Fitting an antibody Fv to an acidic, partly hydrophobic protein surface

A surface that mixes carboxylates with exposed hydrophobic side chains poses a chemical problem: a binder has to cover the nonpolar groups without leaving nearby charges short of water or polar partners. The site studied here, on a bacterial putative integron gene cassette protein, was such a surface.

Target sequence: MTKLTTRDSNGHDVRIGDSIRVLSLDMDAFDFLQENERNDIESMIDEVFEVEDTYKSGTAKITKSLNRGRGRSETHTITLLPMQFQLVQSTLAGV

Starting antibody Fv: VH: QVQLVQSGAEVKKPGSSVKVSCKASGGIFLGRLLSWVRQAPGQGLEWMGGINLQMARTNYAQKFQGRVTITADESSAYMELSSLRSEDTAVYYCATREYSEYKRKTDYWGQGTLVTVSS VL: DIQMTQSPSTLSASVGDRVTITCRASQNVKVRLAWYQQKPGKAPNLLIYKGSKLQTGVPSRFSGSGSGTEFTLTISSLQPDDLATYYCQQKRPRYTFGQGTKVEVK

The two are predicted to dock like this:
Amino acid sequence: MTKLTTRDSNGHDVRIGDSIRVLSLDMDAFDFLQENERNDIESMIDEVFEVEDTYKSGTAKITKSLNRGRGRSETHTITLLPMQFQLVQSTLAGV
Amino acid sequence: QVQLVQSGAEVKKPGSSVKVSCKASGGIFLGRLLSWVRQAPGQGLEWMGGINLQMARTNYAQKFQGRVTITADESSAYMELSSLRSEDTAVYYCATREYSEYKRKTDYWGQGTLVTVSS
Amino acid sequence: DIQMTQSPSTLSASVGDRVTITCRASQNVKVRLAWYQQKPGKAPNLLIYKGSKLQTGVPSRFSGSGSGTEFTLTISSLQPDDLATYYCQQKRPRYTFGQGTKVEVK
């Protein structure tokens, strides 16, 4: 069964396992979060993540793990719209 | 143009529950933050809660915590209010904002759903 | 939750008048405040967001100002079409509306 692909901001095909860069987030949509959580989400901008899932809506799922010290970590999972990410590295070798 | 279309009016007895739906017409649900707002007859607007669609996270007004549940799928959102009382008689609205760095923010509101709670 | 108090509760003004509506927050909301207009029988419409930013398509006679705990909506020259109830809403976690200000046009 072929897994769904989506498209990045430039129209390039993106699939599970690809590396994408977060280009932008509308931080106003996250104002309902506590300030530290909002800052964690904002820190994703310009970073590169592995695509965990793709959806028929054209969105891509990523997770950022943050080291909080003392062996603790926090994770934030977000579903990105096509305009918010750009393919950096495909899992497909040579075509 | 995106429109939010809500389910029809309901008449409920005290102690029961109601579930109101909100569907984005014309395709995929575009809003990233969707709210439920109610207005009792002759009264002001009251925010009940919302869901951030990019994180699937909810937040509820303190008054409704424990009685309201907001859920969503790709094209629809749902608000369920339990343990209904007569003071829950109101028009219930869904509302969302389109968040895009390339476009001005746009507010979309459903047409409203009248829920009447009576003995 | 943060309480929002609007004043006045009602006002009546003539076409051309400058109208001012005030909204006070029980806690600092920075600039996270919106103003909505609701005409009878209709859903609300956004006028102002982030305290002072004008929503696309809203006439320039509407303006917003303030930060922190005190905010003002101004209509520079009242028009007949401005008959409505106006609400502020703070946008810190667990949003809240003010009780509304009903504007009547003479």

All structures and outcomes were computed, with each change judged from a predicted interface and none measured. Numbering runs sequentially along each chain. Antibody residues are marked VH or VL, and unmarked residues belong to the target.

In the starting model, VH Met55 lay against Phe30, Leu33 and Ile41, while VH Gln54 paired backbone to backbone with the strand residue Thr79. VH Asn52, VH Arg57 and VL Pro93 gathered around Phe32, and VH Lys105 and VL Lys50 formed salt bridges with Asp28. Each design was compared with the parent sequence, meaning the best one found up to that point.

The first design, VH p.Asn52Gly + VH p.Tyr99Lys + VH p.Ser100Lys, was predicted to be neutral. Glycine in CDR-H2 gave up a hydrogen bond to the Ala29 backbone. In CDR-H3, VH Lys99 lost the tyrosine's packing against Asp26 and Ala29, and VH Lys100 found no partner. Neither new lysine formed a salt bridge, despite the acidic surface, and the parent sequence stayed.

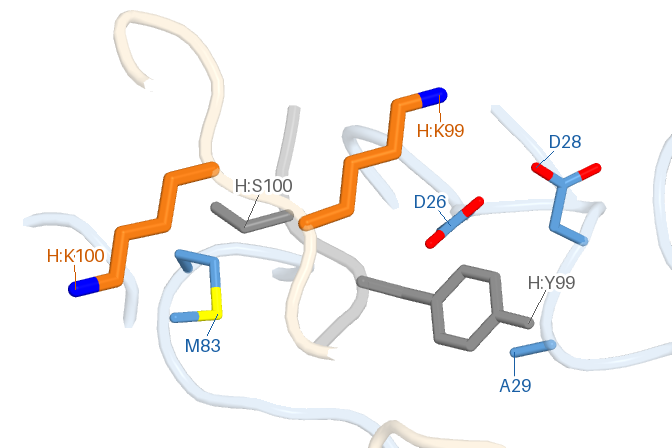
VH p.Tyr99Lys + VH p.Ser100Lys with Asp26, Asp28, Ala29 and Met83, showing old side chains in gray, new ones in orange and target residues in blue. Here and below, any dashes link polar atoms that lie close in one sampled model; the text follows the consensus of the predictions, so the two can differ.

VH p.Arg57Val left the modelled interaction about as strong and was not kept. This CDR-H2 position exchanged a salt bridge with Glu37 and contact with Phe32 for packing against Leu33. The ion pair appeared replaceable, perhaps because nonpolar contact compensated.

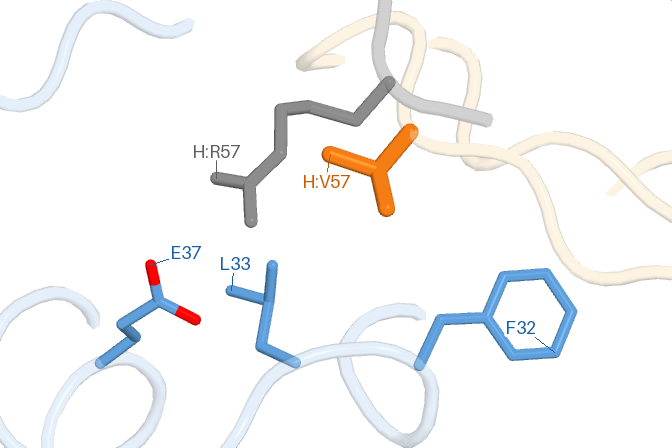
VH p.Arg57Val with target Phe32, Leu33 and Glu37.

With VH p.Arg32Gln + VH p.Asn52Leu + VH p.Asn59Leu, predicted affinity hardly moved. VH Gln32 in CDR-H1 gained a hydrogen bond to Asp26, and both leucines met Phe32, but the bond from VH Asn52 to the Ala29 backbone disappeared. Gains and losses may have cancelled, and the parent sequence stood.

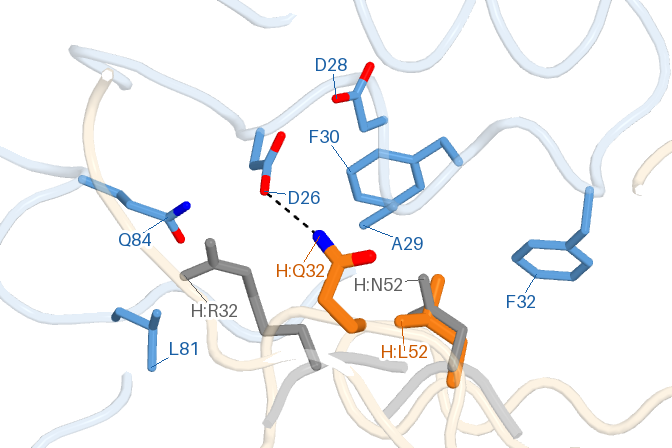
VH p.Asn52Leu + VH p.Arg32Gln with target Asp26, Ala29, Phe30 and Phe32.

VL p.Pro93His, in CDR-L3, was predicted to be neutral and was set aside. Proline had rested on Phe32 and Leu33, whereas histidine only grazed Asp31. A new salt bridge from VL Arg32 to Asp31 may have offset the lost packing.

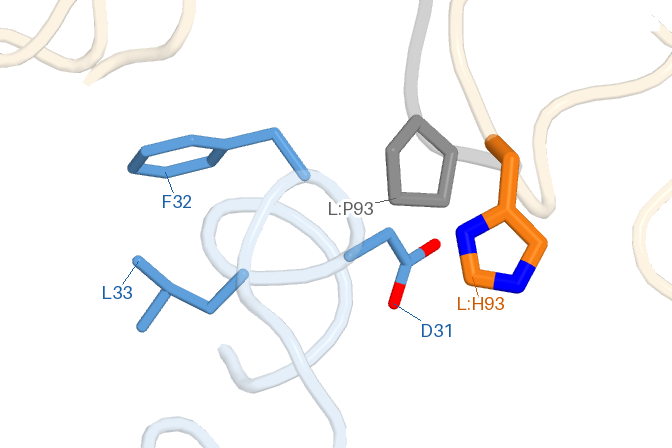
VL p.Pro93His with target Asp31, Phe32 and Leu33.

VH p.Gly31Ala + VH p.Leu33Thr + VH p.Asn52Val was predicted to be advantageous and became the parent sequence. Valine traded the asparagine's hydrogen bond for nonpolar contact across Phe30, Phe32 and Leu33. In CDR-H1, threonine settled against Ala29 and Phe32 where leucine had scarcely reached the target, while alanine brushed Ala29 and Leu81. The framework residue VH Trp47 also met Phe32. Compact side chains plausibly let this hydrophobic patch seat better, although no single substitution could be credited.

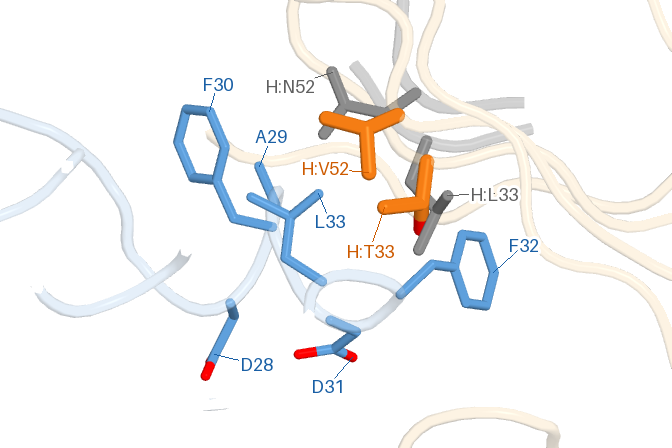
VH p.Asn52Val + VH p.Leu33Thr with target Ala29, Phe30, Phe32 and Leu33.

With VL p.Pro93Gly, the modelled interaction got stronger, and the substitution was carried forward. Packing against Phe32 gave way to a main-chain hydrogen bond with the Asp31 backbone. Glycine has the amide hydrogen that proline lacks, as well as greater flexibility, and either could have allowed this pairing. VH Thr33 also gained a hydrogen bond to the Ala29 backbone.

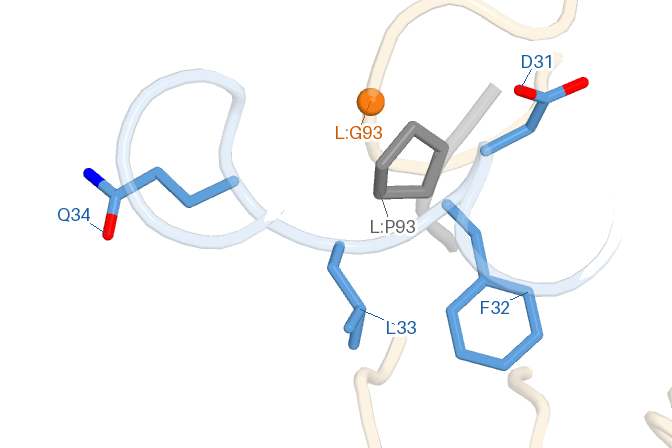
VL p.Pro93Gly with target Asp31, Phe32, Leu33 and Gln34.

VL p.Tyr95Trp was predicted to be tolerated, without a gain that would replace the parent sequence. Tryptophan covered Asp31 and Phe32 much as tyrosine had, suggesting that either aromatic ring suited this CDR-L3 position.

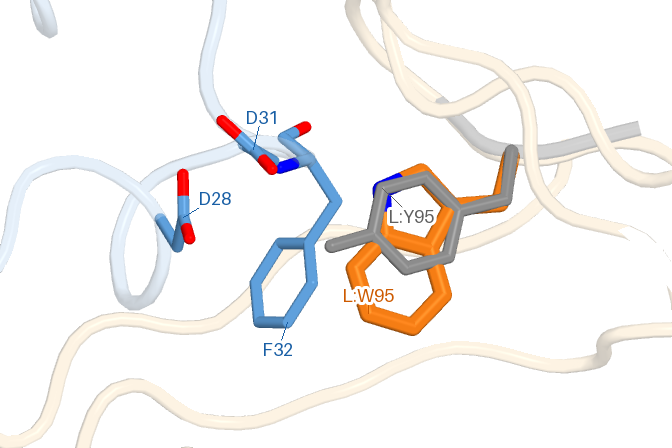
VL p.Tyr95Trp with target Asp28, Asp31 and Phe32.

The design VH p.Ala31Gly + VH p.Val52Ile + VL p.Tyr95Lys was predicted to bind more weakly and was dropped. Isoleucine kept the valine's partners, but glycine loosened the contact with Leu81. Lysine formed a salt bridge with Asp31 in place of the ring's packing, and VH Trp47 left Phe32. The new ion pair probably did not repay the lost nonpolar contact.

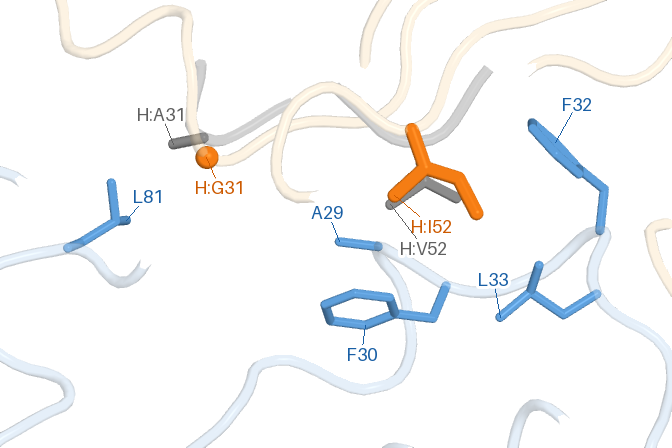
VH p.Val52Ile + VH p.Ala31Gly with target Phe30, Phe32, Leu33 and Leu81.

VH p.Ile51Tyr + VL p.Arg92His + VL p.Tyr95Asp was expected to reduce affinity and was not kept. VH position 51 remained marginal to the interface. VL His92 hydrogen-bonded to Arg38 but lacked the arginine's salt bridge with Glu35, while VL Asp95 kept contact with Phe32 and lost Asp31. Making CDR-L3 more negative beside these carboxylates was a likely cost.

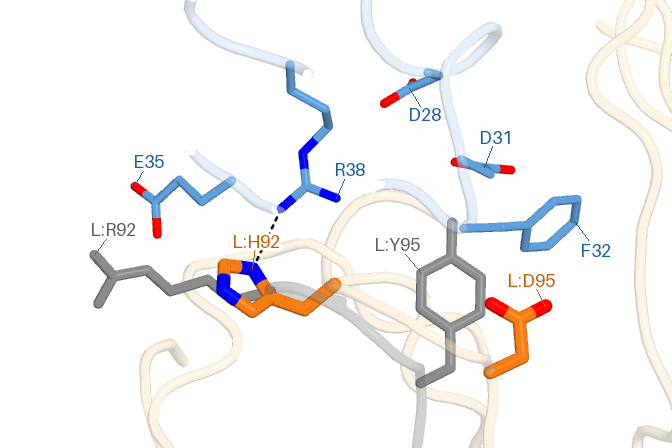
VL p.Arg92His + VL p.Tyr95Asp with target Asp31, Phe32, Glu35 and Arg38.

VH p.Thr33Phe + VH p.Gln54His + VH p.Asn59Tyr was predicted to be severely damaging and was discarded. The original residues had hydrogen-bonded to the target backbone at Ala29, Thr79 and Phe32, respectively. Bulky rings may not have fitted these close approaches, but the modelled complex was too uncertain for new contacts to be read.

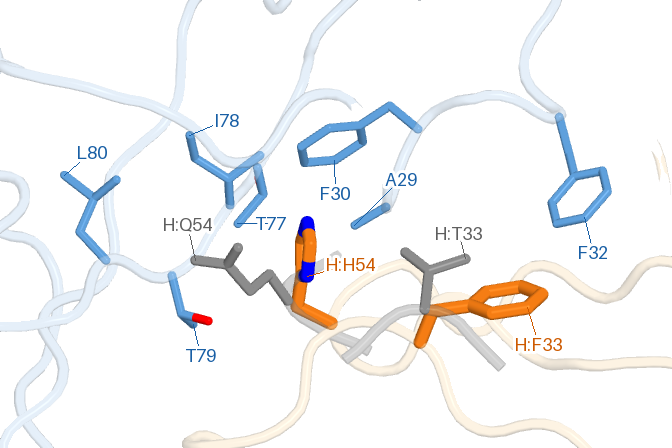
VH p.Gln54His + VH p.Thr33Phe with target Ala29, Phe32, Ile78 and Thr79.

With VH p.Gly50Val + VH p.Arg97Ser + VH p.Tyr99Phe, the modelled interaction got much weaker, so the parent sequence remained. Valine pressed on Phe32 where glycine had left room, serine made no lasting contact, and VH Phe99 lay against Leu81 instead of Asp26, Asp28 and Ala29. The antibody shifted on the target. Crowding at Phe32 or the loss of polar groups near the aspartates could have been responsible.

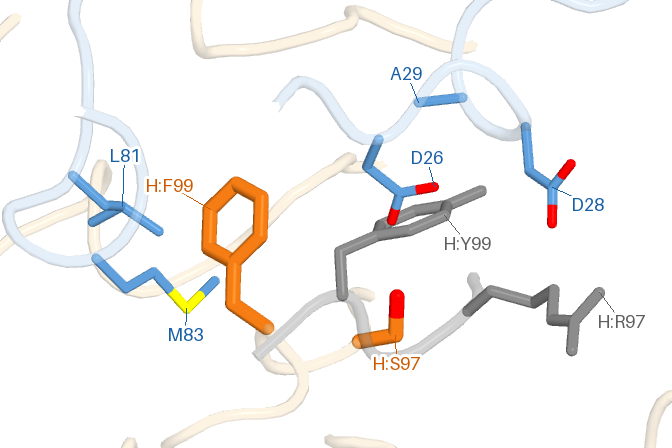
VH p.Tyr99Phe + VH p.Arg97Ser with target Asp26, Asp28, Ala29 and Leu81.

VH p.Leu30Ala + VH p.Ala56Asp + VH p.Arg57Gln was predicted to be beneficial and became the parent sequence. The local contacts did not explain why. Alanine lost the leucine's packing against Thr59 and Thr79, aspartate had no stable partner, and glutamine gave up the arginine's bonds to Glu37 and His76. The benefit may have been indirect, since VH Ile28 now reached Leu81, VH Arg97 paired with Asp26, and VH Tyr99 met Met83.

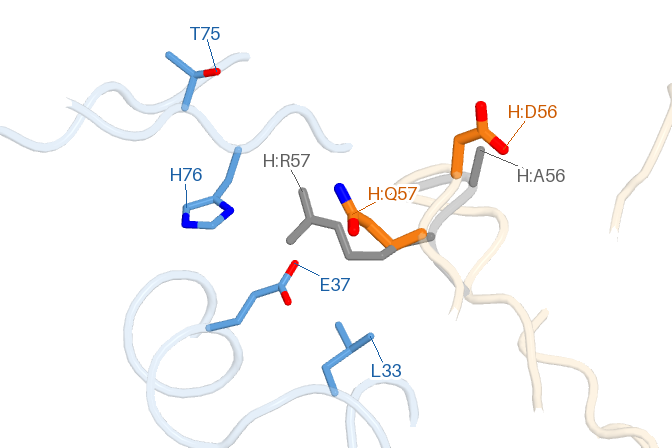
VH p.Arg57Gln + VH p.Ala56Asp with target Leu33, Glu37, Thr75 and His76.

VH p.Ile51Val + VH p.Tyr102Asn + VL p.Tyr95Lys was predicted to be strongly deleterious and was dropped. Neither VH position made much contact before or after. Lysine paired with Asp31 and still touched Phe32, but VH Thr33 lost its bond to Ala29 and VH Arg97 its salt bridge with Asp26. Removing the aromatic ring may have unsettled the interface, though indirect effects of the VH substitutions could not be excluded.

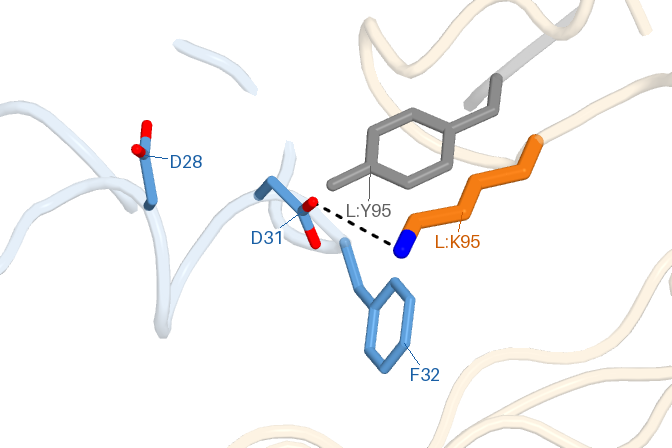
VL p.Tyr95Lys with target Asp28, Asp31 and Phe32.

The design VH p.Thr33Ile + VH p.Leu34Arg + VH p.Glu101Ala was predicted to bind far more weakly and was not retained. Isoleucine still lay against Ala29 and Phe32, but it lacked threonine's hydroxyl, and the hydrogen bond to Ala29 vanished. Alanine lost the glutamate's contact with Met83. Arginine found no target partner and might have disturbed packing beneath CDR-H1, so the cause remained unresolved.

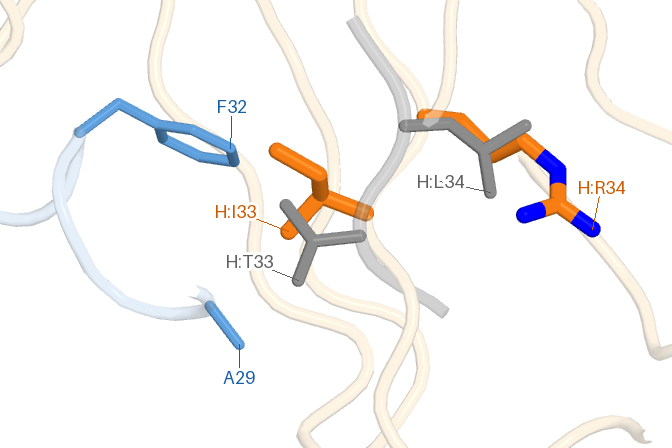
VH p.Thr33Ile + VH p.Leu34Arg with target Ala29 and Phe32.

VH p.Leu34Phe + VH p.Ser35Gly + VL p.Arg32Asp was expected to reduce affinity, leaving the parent sequence in place. The VH positions lost only glancing contact with Phe32. In CDR-L1, however, VL Arg32 had formed salt bridges with Asp31 and Glu35 and bonded to the Asp31 backbone, and aspartate did none of this. Charge reversal facing an acidic patch was the likeliest explanation.

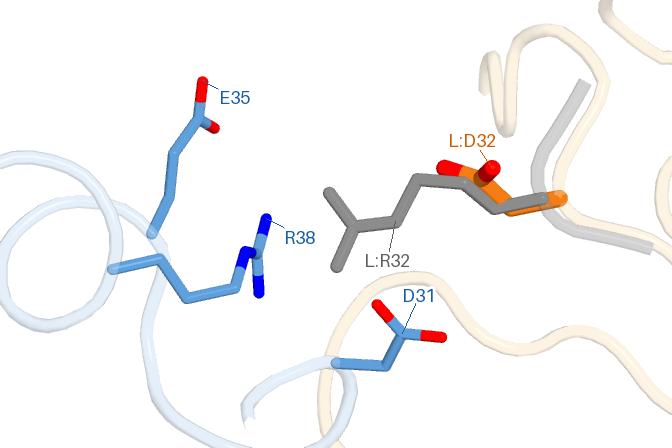
VL p.Arg32Asp with target Asp31, Glu35 and Arg38.

With VH p.Val52Phe + VL p.Gly93Asn + VL p.Arg94Pro, the modelled interaction got far weaker, and the design was discarded. Phenylalanine kept Phe30 and Phe32 but touched Ala29 instead of Leu33. Neither new VL residue held on to the target, so the backbone pairing with Asp31 disappeared, as did the bond from VH Thr33 to Ala29. Extra bulk and a stiffer CDR-L3 may both have contributed.

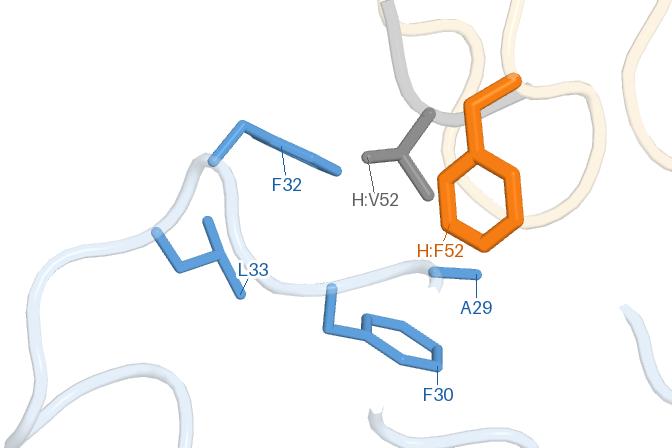
VH p.Val52Phe with target Ala29, Phe30, Phe32 and Leu33.

VH p.Arg97His was predicted to be neutral and was not adopted. Salt bridges with Asp26 and Asp28 gave way to a hydrogen bond with Asp26 and packing against Asp28 and Ala29, while VH Tyr99 gained a hydrogen bond to Asp28. Polar contacts from CDR-H3 apparently served about as well as ion pairs here.

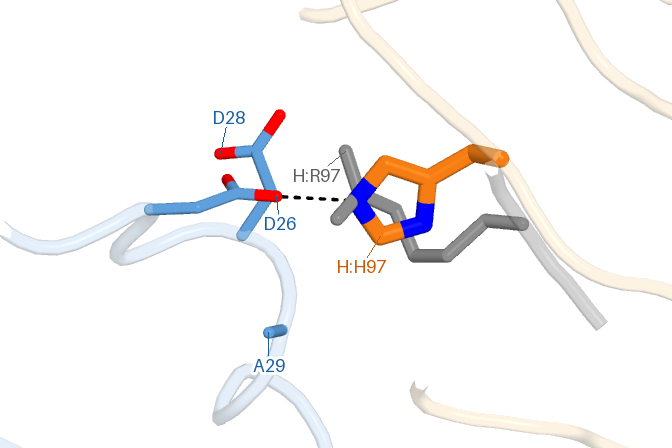
VH p.Arg97His with target Asp26, Asp28 and Ala29.

VH p.Met55Val + VH p.Tyr102Ser + VH p.Lys105Leu was predicted to be tolerated but did not displace the parent sequence. Valine preserved the methionine's contacts with Phe30, Ile41 and Ile78, though not His76, and VH position 102 stayed clear of the target. Leucine gave up salt bridges with Asp26 and Asp28, which suggested that these were dispensable or offset by new contacts elsewhere.

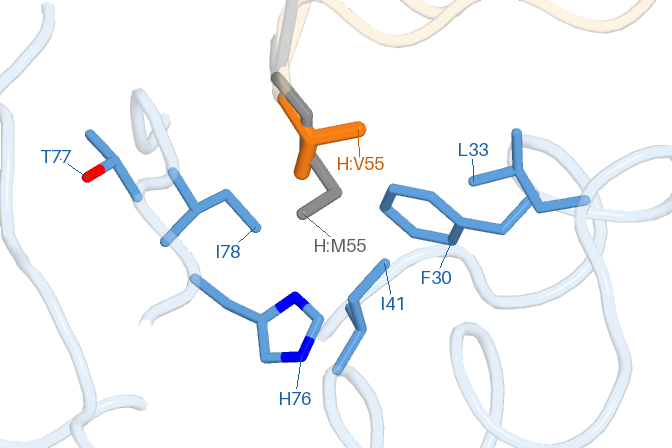
VH p.Met55Val with target Phe30, Ile41, His76 and Ile78.

The best design overall carried VH p.Leu30Ala + VH p.Gly31Ala + VH p.Leu33Thr + VH p.Asn52Val + VH p.Ala56Asp + VH p.Arg57Gln + VL p.Pro93Gly. It was predicted to bind far more tightly than the starting antibody, and its interface was modelled with confidence.

Final sequence: VH: QVQLVQSGAEVKKPGSSVKVSCKASGGIFAARTLSWVRQAPGQGLEWMGGIVLQMDQTNYAQKFQGRVTITADESSAYMELSSLRSEDTAVYYCATREYSEYKRKTDYWGQGTLVTVSS VL: DIQMTQSPSTLSASVGDRVTITCRASQNVKVRLAWYQQKPGKAPNLLIYKGSKLQTGVPSRFSGSGSGTEFTLTISSLQPDDLATYYCQQKRGRYTFGQGTKVEVK

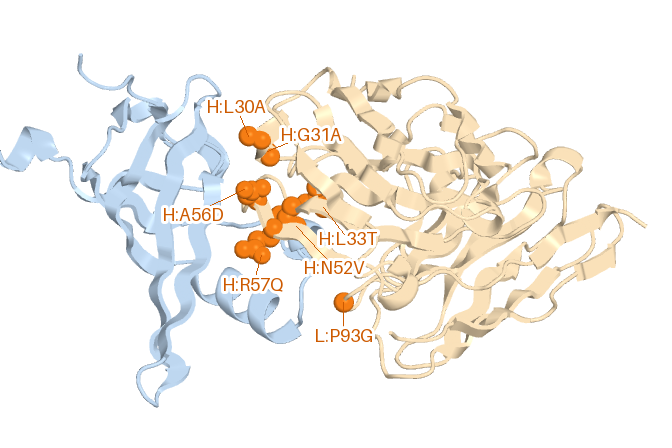
The final complex, with the target in pale blue, the antibody in pale orange and side chains that differ from the start as orange spheres.

The predictions favored a close nonpolar fit around Phe30, Phe32 and Leu33, provided by a compact valine at VH 52 and aromatic rings at VH 47 and VL 95. Methionine or valine at VH 55 extended this cover to Ile41 and Ile78, while VH Ile28 and VH Ala31 met Leu81. They also favored hydrogen bonds to the target backbone, made by small, polar VH Thr33, by VH Gln54 and VH Asn59, and by the main chain of VL Gly93. That glycine was the only gain traced to a single substitution. Among the charges, the favored designs kept VL Arg32 and VL Arg92 facing the Asp31 and Glu35 patch, whereas salt bridges from VH 57, VH 97 and VH 105 appeared replaceable.

The changes to avoid were inferred from combined substitutions and were therefore less certain. The predictions disfavored designs that put larger side chains at VH 33 or VH 50, an aromatic ring at VH 52, a charged residue at VL 95 or an acid at VL 32, as well as those that gave up the hydrogen bonds from VH Thr33 and VL Gly93 to the target backbone.